Mutating an antibody Fv against a Sneathia toxin domain protein

The target was a polymorphic toxin type 50 domain-containing protein from Sneathia.

Target sequence: MKYNDSKKYVDLKTKAKTTVHSGKQGKHILGHNNYQGGSYVFDTVDIQDLVNKYAENEELKFKPDGNWNKVEIIEIDEYIGMYINKNKIEIYETKRFSIHYSKIGIHIVPRKEN

Starting Fv, with its heavy chain (HC) and light chain (LC) each numbered sequentially: VH: EVQLEQSGAELMKPGASVKISCKATGYTFTKSYMEWIKQRPGHSLEWIGEIRPRTGKGYYNEKVKGKVTFTADASSNTAYMQLSSLTSEDSAVYYCARKYGVLGYWGQGTTLTVSS VL: DIELTQSPATLSVTPGDSVSLSCRASQSVYYDLHWYQQKSHESPRLLIKYIPLRASGIPSRFSGSGSGTDFTLSINSVETEDFGVYFCQQHLKNTATFGGGTKLDIK

Backbone model:
């Protein structure tokens, strides 16, 4: 009885693919075909390892279409990539990234420092 | 503080092999790549390639295919570069450099002289 | 392979002069362009990373600019300790390339 509403969200969450999606992640990998000049993750960073370690830090709820309503931002104790503002006014190394979930996989995006 | 200490100068004859070491301190060895760079007198810096200590895999400039082999020993935090079938063209200073985004830390260099 | 062409090959200047060193890439490297200084008998030292960012401890007289394919290292008021060779570098696609270098000599 009290599990019906939570079962809907938990089922969608547990069905989320936890493997890094190479095409989506490629938008944030320097030199990838999908990269067009924004923020990117350093090639020395094991992105799947970061996802495996930090993807369970918050309870996440997906809509039926597989999108989520809020960005999970993680900060770790080492730089993971470059933050590049669209206007190119800000460019710096960052320890912060967001995790993006979908039914076809996960990718991370470097985020602005506080 | 990050430090890279390379093995000492080598004087070798043509046809021999040599192994240059690079001992790393001050960071987690398996979380960075180690790059190797060649510099002949009067020439620019030439990228030889890199060793990825976590996997032990080396990646090489096409121009050195078959000449160079990279290894790494995680228990001693040491990377190695072996050069085979030495010629006078191999006479140079060889640097190791830690790659994490950029080449922020460099070894002191190892001078290799190949002379008949 | 991405080629980096540096110019001029040599600059002869007097301390106090301001100079600009050019690096041109054969294709866009976005912001993946870095500068190194090498003094006589020393290892290269990182000066500038990701175009405009000075590495730790680098004096403010050094600045980097440019984007895409055209990049400049500027040294405002050269000091005697600045003489040496300057290299630009990129590693887009995990294959590093250095420019041919610009030698900064005392006049």
């Amino acid at each position: 009885m009290k599990y019906n509403d939570s079962k809907k969200y938990v089922d969608l969450k547990t069905k989320a693919k936890t493997t890094v999606h190479s095409g989506k992640q490629g938008k944030h990998i320097l030199g990838h075909n999908n990269y067009q000049g924004g923020s990117y993750v350093f090639d020395t960073v094991d992105i799947q390892d970061l996802v495996n370690k930090y993807a369970e830090n918050e309870e996440l709820k997906f809509k039926p279409d597989g999108n989520w309503n809020k960005v999970e931002i993680i900060e770790i104790d080492e730089y993971i990539g470059m933050y590049i503002n669209k206007n190119k006014i800000e460019i710096y190394e960052t320890k912060r990234f967001s995790i993006h979930y979908s039914k076809i996989g996960i990718h991370i995006v470097p985020r602005k420092e506080n | 503080e990050v430090q890279l200490e390379q093995s000492g100068a080598e004087l070798m004859k043509p046809g021999a092999s040599v192994k240059i070491s690079c001992k790393a301190t001050g960071y987690t060895f398996t979380k960075s790549y180690m790059e190797w760079i060649k510099q002949r007198p009067g020439h620019s810096l030439e990228w030889i390639g890199e060793i990825r200590p976590r996997t032990g895999k080396g990646y090489y400039n096409e121009k050195v295919k078959g000449k160079v082999t990279f290894t790494a020993d995680a228990s001693s935090n040491t990377a190695y570069m072996q050069l085979s079938s030495l010629t006078s063209e191999d006479s140079a200073v060889y640097y190791c450099a830690r790659k994490y985004g950029v080449l922020g830390y460099w070894g002191q260099g190892t001078t290799l002289t190949v002379s008949s | 392979d991405i080629e980096l062409t540096q110019s001029p090959a040599t600059l002869s200047v007097t301390p106090g002069d301001s100079v600009s060193l050019s690096c041109r890439a054969s294709q866009s490297v976005y912001y993946d362009l870095h500068w190194y200084q090498q003094k006589s008998h020393e290892s290269p030292r990182l000066l500038i990373k990701y175009i405009p960012l000075r590495a730790s401890g680098i004096p403010s007289r050094f600045s980097g600019s440019g984007s895409g394919t055209d990049f400049t290292l500027s040294i405002n008021s050269v000091e005697t300790e600045d003489f040496g060779v300057y290299f630009c570098q990129q590693h887009l696609k995990n294959t590093a390339t250095f420019g041919g270098g610009t030698k900064l000599d005392i006049k």

All structures and effects described here were computed rather than measured, each effect resting on how a structure prediction model rated the interface.

1. The first mutant combined HC Lys99His with LC Lys93Leu and scored far below the starting design, which remained the incumbent. HC Lys99 had formed a salt bridge with target Asp43, and LC Lys93 had rested against target Gly31. The mutant could not be placed reliably on the target. Histidine is shorter than lysine and mostly uncharged, so it may have failed to sustain the bridge, but the two mutations could not be judged separately.

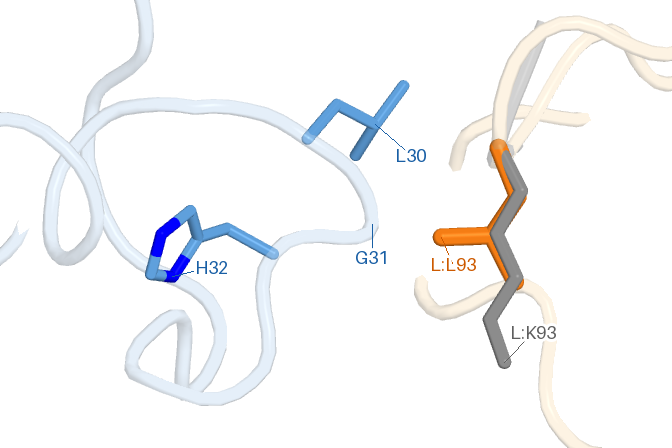
LC Lys93Leu is overlaid on the earlier design's pose near target Leu30, Gly31 and His32, with the old side chain gray, the new one orange and target residues blue. Each close-up shows one of several predicted models, with close polar atoms joined by dashes; the text goes by what most predictions agree on, which may be fewer bonds.

2. With LC Tyr30Lys, the modelled interaction became much weaker. The tyrosine, in CDR-L1, had lain against the target loop formed by Tyr35, Gln36 and Gly37, and no dependable binding mode emerged without it. A flat ring can cover the exposed backbone around a glycine, which a flexible, charged lysine probably did less well.

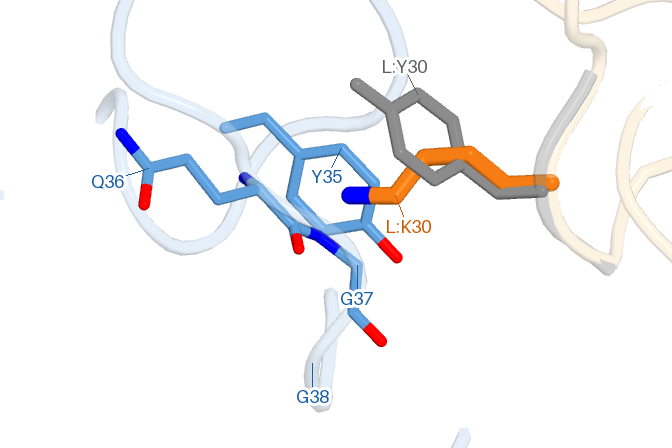
LC Tyr30Lys is overlaid on the earlier design's pose beside target Tyr35, Gln36, Gly37 and Gly38.

3. LC Leu53Glu caused the modelled interface to deteriorate sharply. This CDR-L2 leucine had made a hydrophobic contact with Ile91, on a strand of the target. The mutant's position was uncertain, but a likely reason for the loss was the cost of holding a carboxylate against a nonpolar side chain.

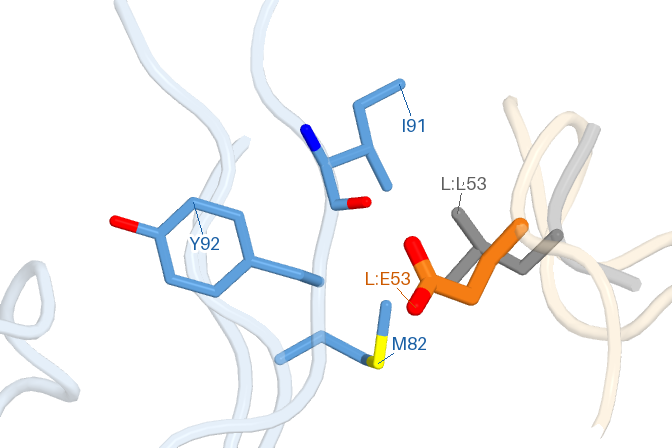
LC Leu53Glu is shown with target Met82, Ile91 and Tyr92.

4. Together, HC Tyr33Asn and LC Leu53Ile scored far below the incumbent. HC Tyr33, in CDR-H1, had covered target Asp43 and Thr44 and hydrogen-bonded to the Asp43 backbone, while LC Leu53 had met target Ile91. Asparagine removed the ring, and isoleucine kept the hydrophobicity but moved the branch point toward the backbone. With no trustworthy complex to inspect, either could have been responsible.

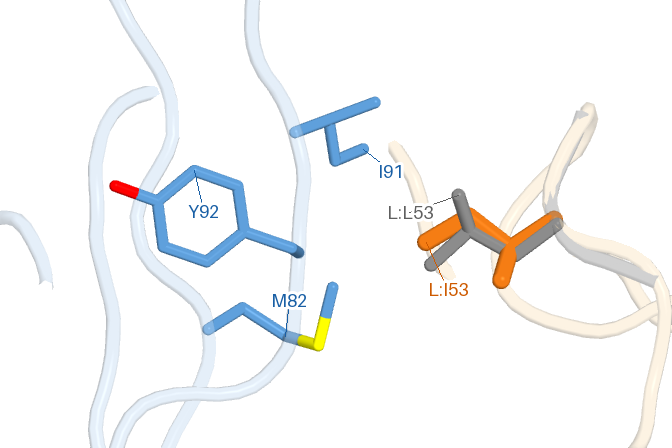
LC Leu53Ile is overlaid on the earlier design's pose near target Met82, Ile91 and Tyr92.

5. HC Tyr33Thr, made alone, greatly weakened the modelled interaction. The model no longer settled on an arrangement for the two proteins. Threonine retained a hydroxyl but was presumably too small to cover target Asp43 and Thr44 as the ring had done. The same loss of surface could have contributed in the asparagine mutant.

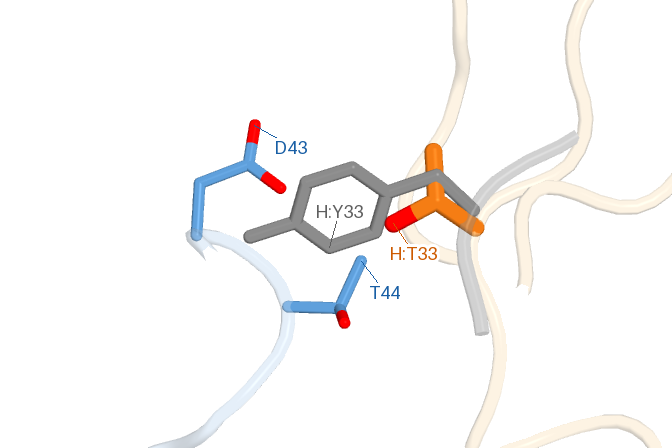
HC Tyr33Thr is overlaid on the earlier design's pose next to target Asp43 and Thr44.

6. LC Leu92Val improved the modelled interface, and this mutant became the incumbent. In CDR-L3, leucine had touched target Leu30 and Gly31, whereas valine touched only Leu30. The shorter side chain may have fitted more comfortably against this loop while preserving the hydrophobic contact, although the contacts alone did not explain the gain.

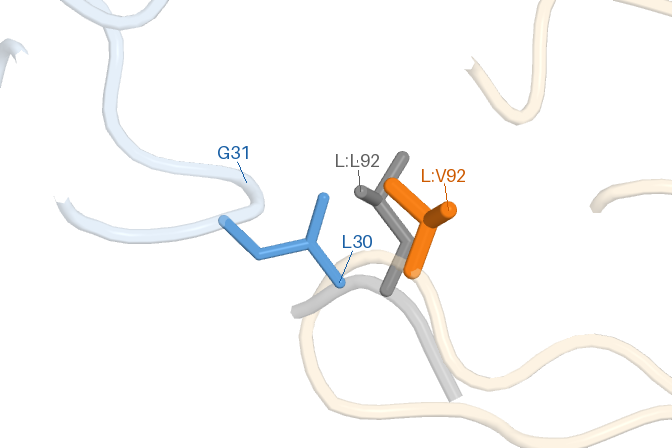
LC Leu92Val is shown with target Leu30 and Gly31.

7. The CDR-H3 pair HC Tyr100Pro and HC Gly101Ala scored far below the new incumbent. Tyr100 had nestled against target Phe42 and Thr44 and hydrogen-bonded to the backbone of target Tyr79, while Gly101 had only grazed Phe42. The mutant had no well-defined placement. Proline removed the aromatic ring, and both mutations restricted the loop's backbone, so lost packing and altered loop shape were each plausible causes.

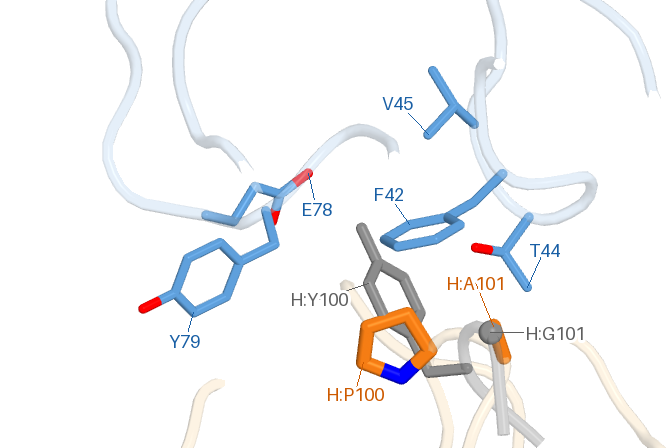
HC Tyr100Pro and HC Gly101Ala are shown with target Phe42, Thr44, Val45, Glu78 and Tyr79.

8. When HC Arg54Asn was paired with LC Tyr30Asp, the modelled interaction grew much weaker. HC Arg54, in CDR-H2, had formed a salt bridge with target Asp46, and LC Tyr30 had contacted target Tyr35 and Gly37. Neither new residue could be located with confidence. A second charged replacement for LC Tyr30 was consistent with a need for the ring, but removing the arginine's charge could also have mattered.

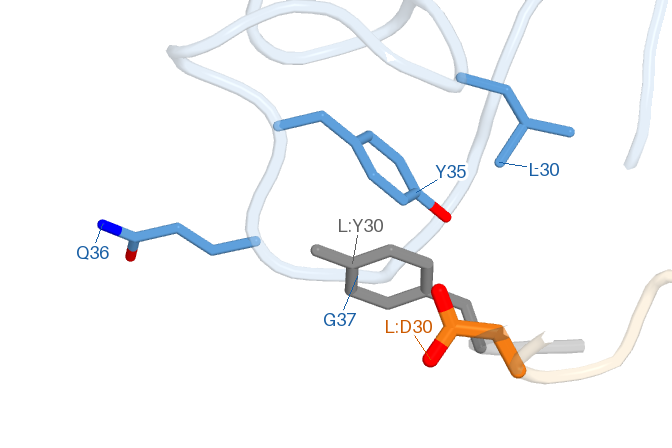
LC Tyr30Asp is shown with target Leu30, Tyr35, Gln36 and Gly37.

9. A mutant carrying HC Gly101Thr and LC Lys49Arg scored below the incumbent. At LC framework position 49, arginine kept both the packing and the salt bridge that lysine had made with target Glu93. HC Thr101 pressed against target Phe42, while neighbouring HC Tyr100 lost its packing with Phe42 and Thr44. New contacts, a backbone hydrogen bond between HC Tyr100 and target Thr44 and packing between LC Tyr30 and target Leu30, did not compensate. The pattern suggested that threonine had disturbed CDR-H3, though the arginine could not be ruled out.

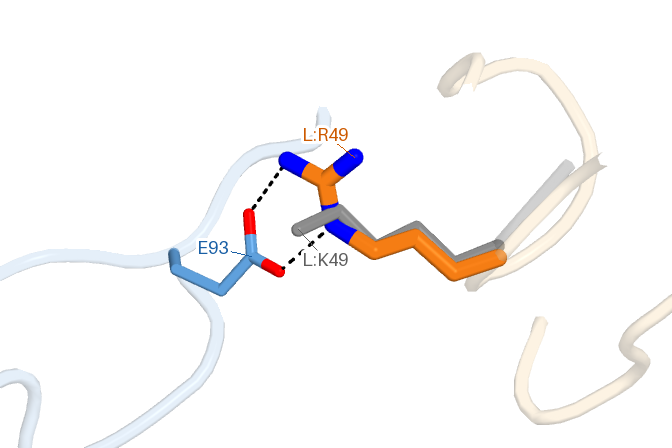
LC Lys49Arg is shown with target Glu93.

10. On its own, HC Gly101Ala made the modelled interaction weaker. Alanine lay against target Phe42, which glycine had scarcely reached, so a fuller contact did not mean a better interface. Taken with the threonine mutant, this suggested that there was little room here or that the loop needed a backbone conformation favored by glycine.

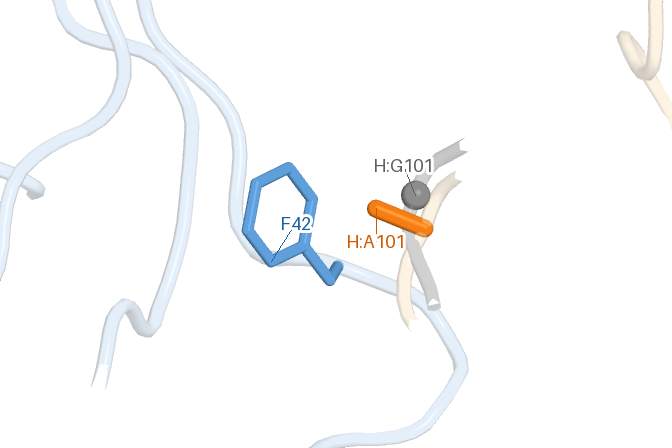
HC Gly101Ala is shown with target Phe42.

11. The modelled interface deteriorated severely with LC Leu53Trp and LC His91Phe. LC Leu53 had been in contact with target Ile91 and Tyr92, and LC His91, in CDR-L3, had just brushed target Leu30. Both replacements were larger and may have caused crowding, but the predicted complex was too uncertain to show this or to single out either mutation.

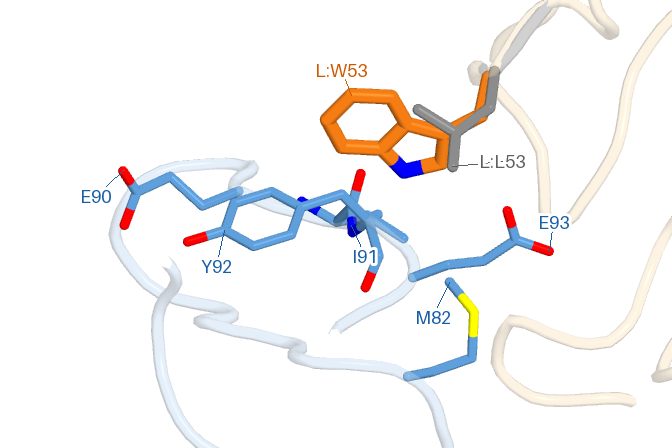
LC Leu53Trp is overlaid on the earlier design's pose near target Met82, Glu90, Ile91, Tyr92 and Glu93.

12. LC Tyr31Leu scored below the incumbent. The CDR-L1 tyrosine had sat against target Ile84 and Ile91, and leucine reached the same residues, so the identity of the partners did not account for the decline. A broad, flat ring may have covered this hydrophobic patch better than a branched aliphatic side chain.

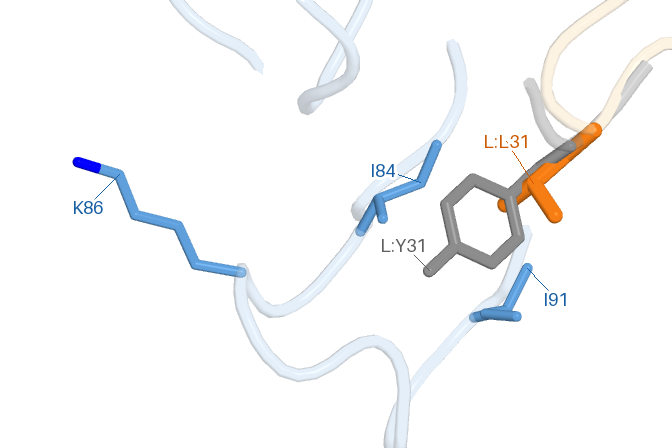
LC Tyr31Leu is shown with target Ile84, Lys86 and Ile91.

13. HC Lys99Arg made the modelled interaction stronger and was carried forward alongside LC Val92. The salt bridge from this CDR-H3 position to target Asp43 persisted, and elsewhere LC Tyr30 gained a contact with target Leu30. Arginine reaches farther than lysine, and its planar guanidinium group offers a carboxylate more hydrogen-bond donors, which may have given the bridge better geometry.

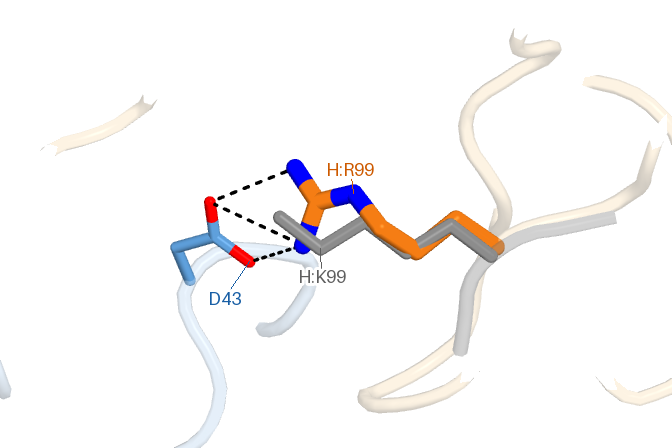
HC Lys99Arg is shown with target Asp43.

14. With HC Gly101Glu, the mutant scored far below the incumbent. Glycine's marginal contact with target Phe42 gave way to an unresolved binding mode. Alanine and threonine mutants had already suggested that a side chain was unwelcome here. Glutamate added still more bulk, along with a negative charge that may have been repelled by nearby target Glu93.

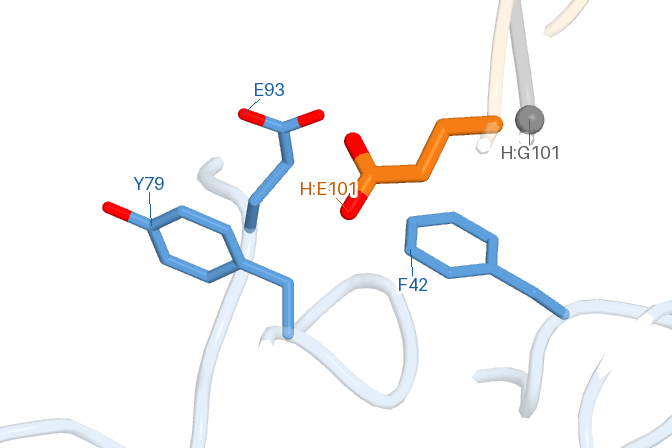
HC Gly101Glu is overlaid on the earlier design's pose near target Phe42, Tyr79 and Glu93.

15. LC Tyr50Asn weakened the modelled interaction by a wide margin. This CDR-L2 tyrosine had spanned target Phe42, Met82 and Glu93, and the model could not dock the mutant convincingly. A small polar amide was probably unable to replace a ring lying against aromatic and methionine side chains.

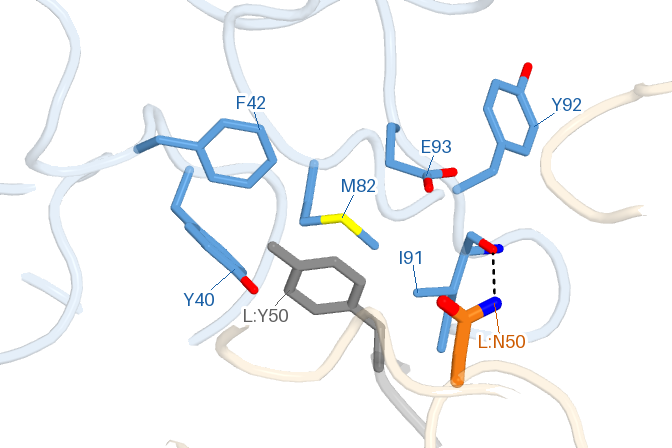
LC Tyr50Asn is shown with target Tyr40, Phe42, Met82, Ile91, Tyr92 and Glu93.

16. HC Tyr33His together with LC Ile51Thr improved the modelled interface, and both mutations entered the incumbent. Histidine kept tyrosine's packing against target Asp43 and Thr44 and its hydrogen bond to the Asp43 backbone, and added one to the Asp43 side chain. HC Arg52 gained a salt bridge with Asp43, and LC Leu53 picked up contact with target Ile91, while LC Tyr30 and LC Tyr31 lost touch with target Leu30 and Lys88, respectively. The richer network around Asp43 offered a plausible explanation. LC position 51 made no consistent target contact before or after, but an indirect contribution from it remained possible.

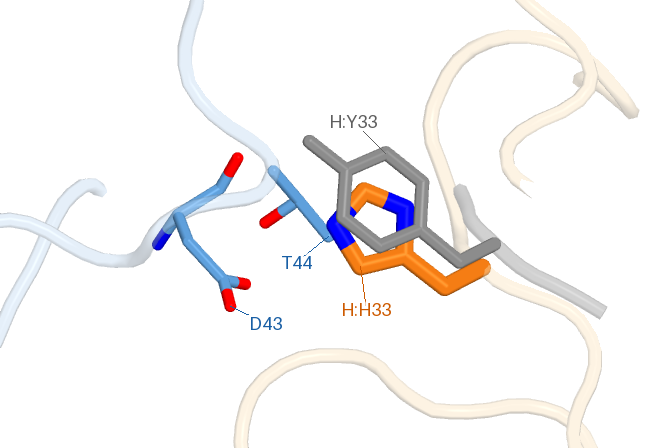
HC Tyr33His is shown with target Asp43 and Thr44.

17. LC Tyr31Phe left the modelled interaction essentially unchanged, and the incumbent kept its tyrosine. Phenylalanine preserved the contacts with target Ile84 and Ile91 and also reached target Lys88. Set beside the leucine mutant, this implied that the aromatic ring mattered and the hydroxyl was dispensable.

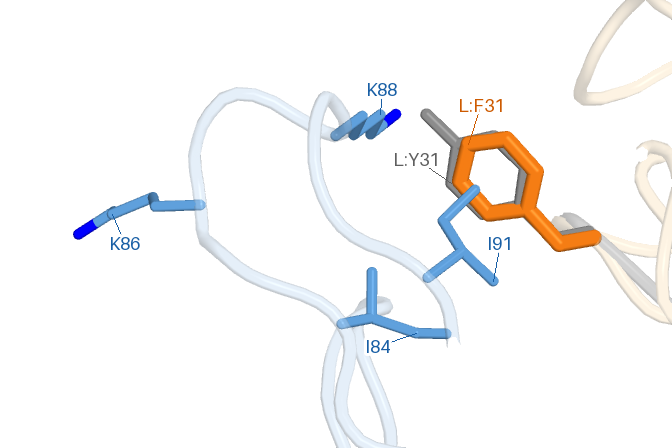
LC Tyr31Phe is shown with target Ile84, Lys86, Lys88 and Ile91.

18. HC His33Phe scored about level with the incumbent, so histidine was retained. Phenylalanine still covered target Asp43 and Thr44 but made neither hydrogen bond to Asp43, and LC Leu53 lost its contact with target Ile91. That these losses cost so little suggested that ring packing was the main requirement at HC position 33. It also cautioned against crediting the earlier gain to histidine's hydrogen bonds.

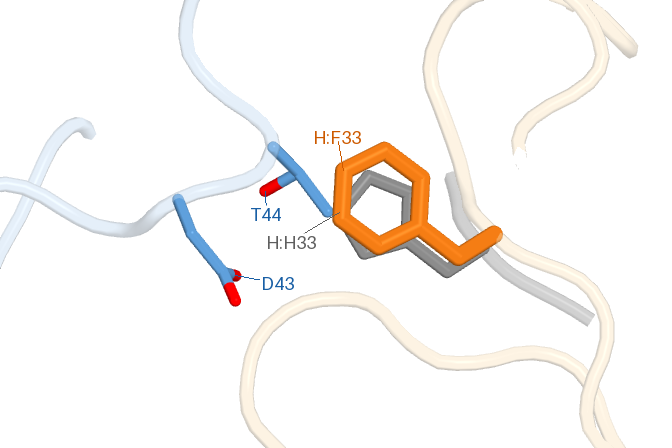
HC His33Phe is shown with target Asp43 and Thr44.

The best design overall was mutant 16, which carried HC Tyr33His, HC Lys99Arg, LC Ile51Thr and LC Leu92Val. It scored far above the starting design, and its interface was predicted with confidence.

Final sequence: VH: EVQLEQSGAELMKPGASVKISCKATGYTFTKSHMEWIKQRPGHSLEWIGEIRPRTGKGYYNEKVKGKVTFTADASSNTAYMQLSSLTSEDSAVYYCARRYGVLGYWGQGTTLTVSS VL: DIELTQSPATLSVTPGDSVSLSCRASQSVYYDLHWYQQKSHESPRLLIKYTPLRASGIPSRFSGSGSGTDFTLSINSVETEDFGVYFCQQHVKNTATFGGGTKLDIK

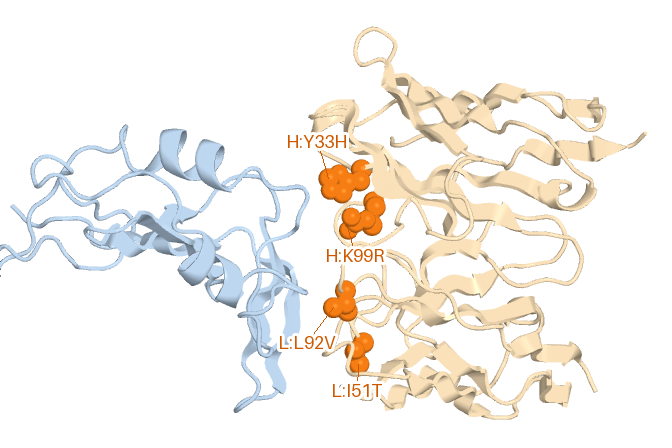
The whole final complex is shown with the target pale blue, the binder pale orange and the side chains that differ from the start as orange spheres.

The predictions favored a binder that met this target's acidic residues with positive charge. Target Asp43 was a focus, engaged by HC Arg52, HC His33 and HC position 99, where arginine was preferred to lysine. HC Glu50 lay close to that same negative charge, but no mutant tested its effect. Further salt bridges joined HC Lys31 to target Glu78 and LC Lys49 to target Glu93.

The predictions also favored aromatic rings at several sites: histidine or phenylalanine at HC 33 over target Asp43 and Thr44, tyrosine at LC 30 against target Tyr35 and Gly37, tyrosine or phenylalanine at LC 31 over target Ile84 and Ile91, and tyrosine at LC 50 against target Phe42, Met82 and Glu93. HC Tyr100, beside target Phe42, Thr44 and Tyr79, appeared to belong with them, although it was never mutated alone. Modest aliphatic side chains suited two other sites, leucine at LC 53 against target Ile91 and Tyr92, and valine at LC 92 against target Leu30.

The changes to avoid, on this computed evidence, were replacing those rings with small or charged side chains, trading the LC 31 ring for leucine, putting an acid at LC 53, and adding a side chain at HC 101, where glycine fared best beside target Phe42.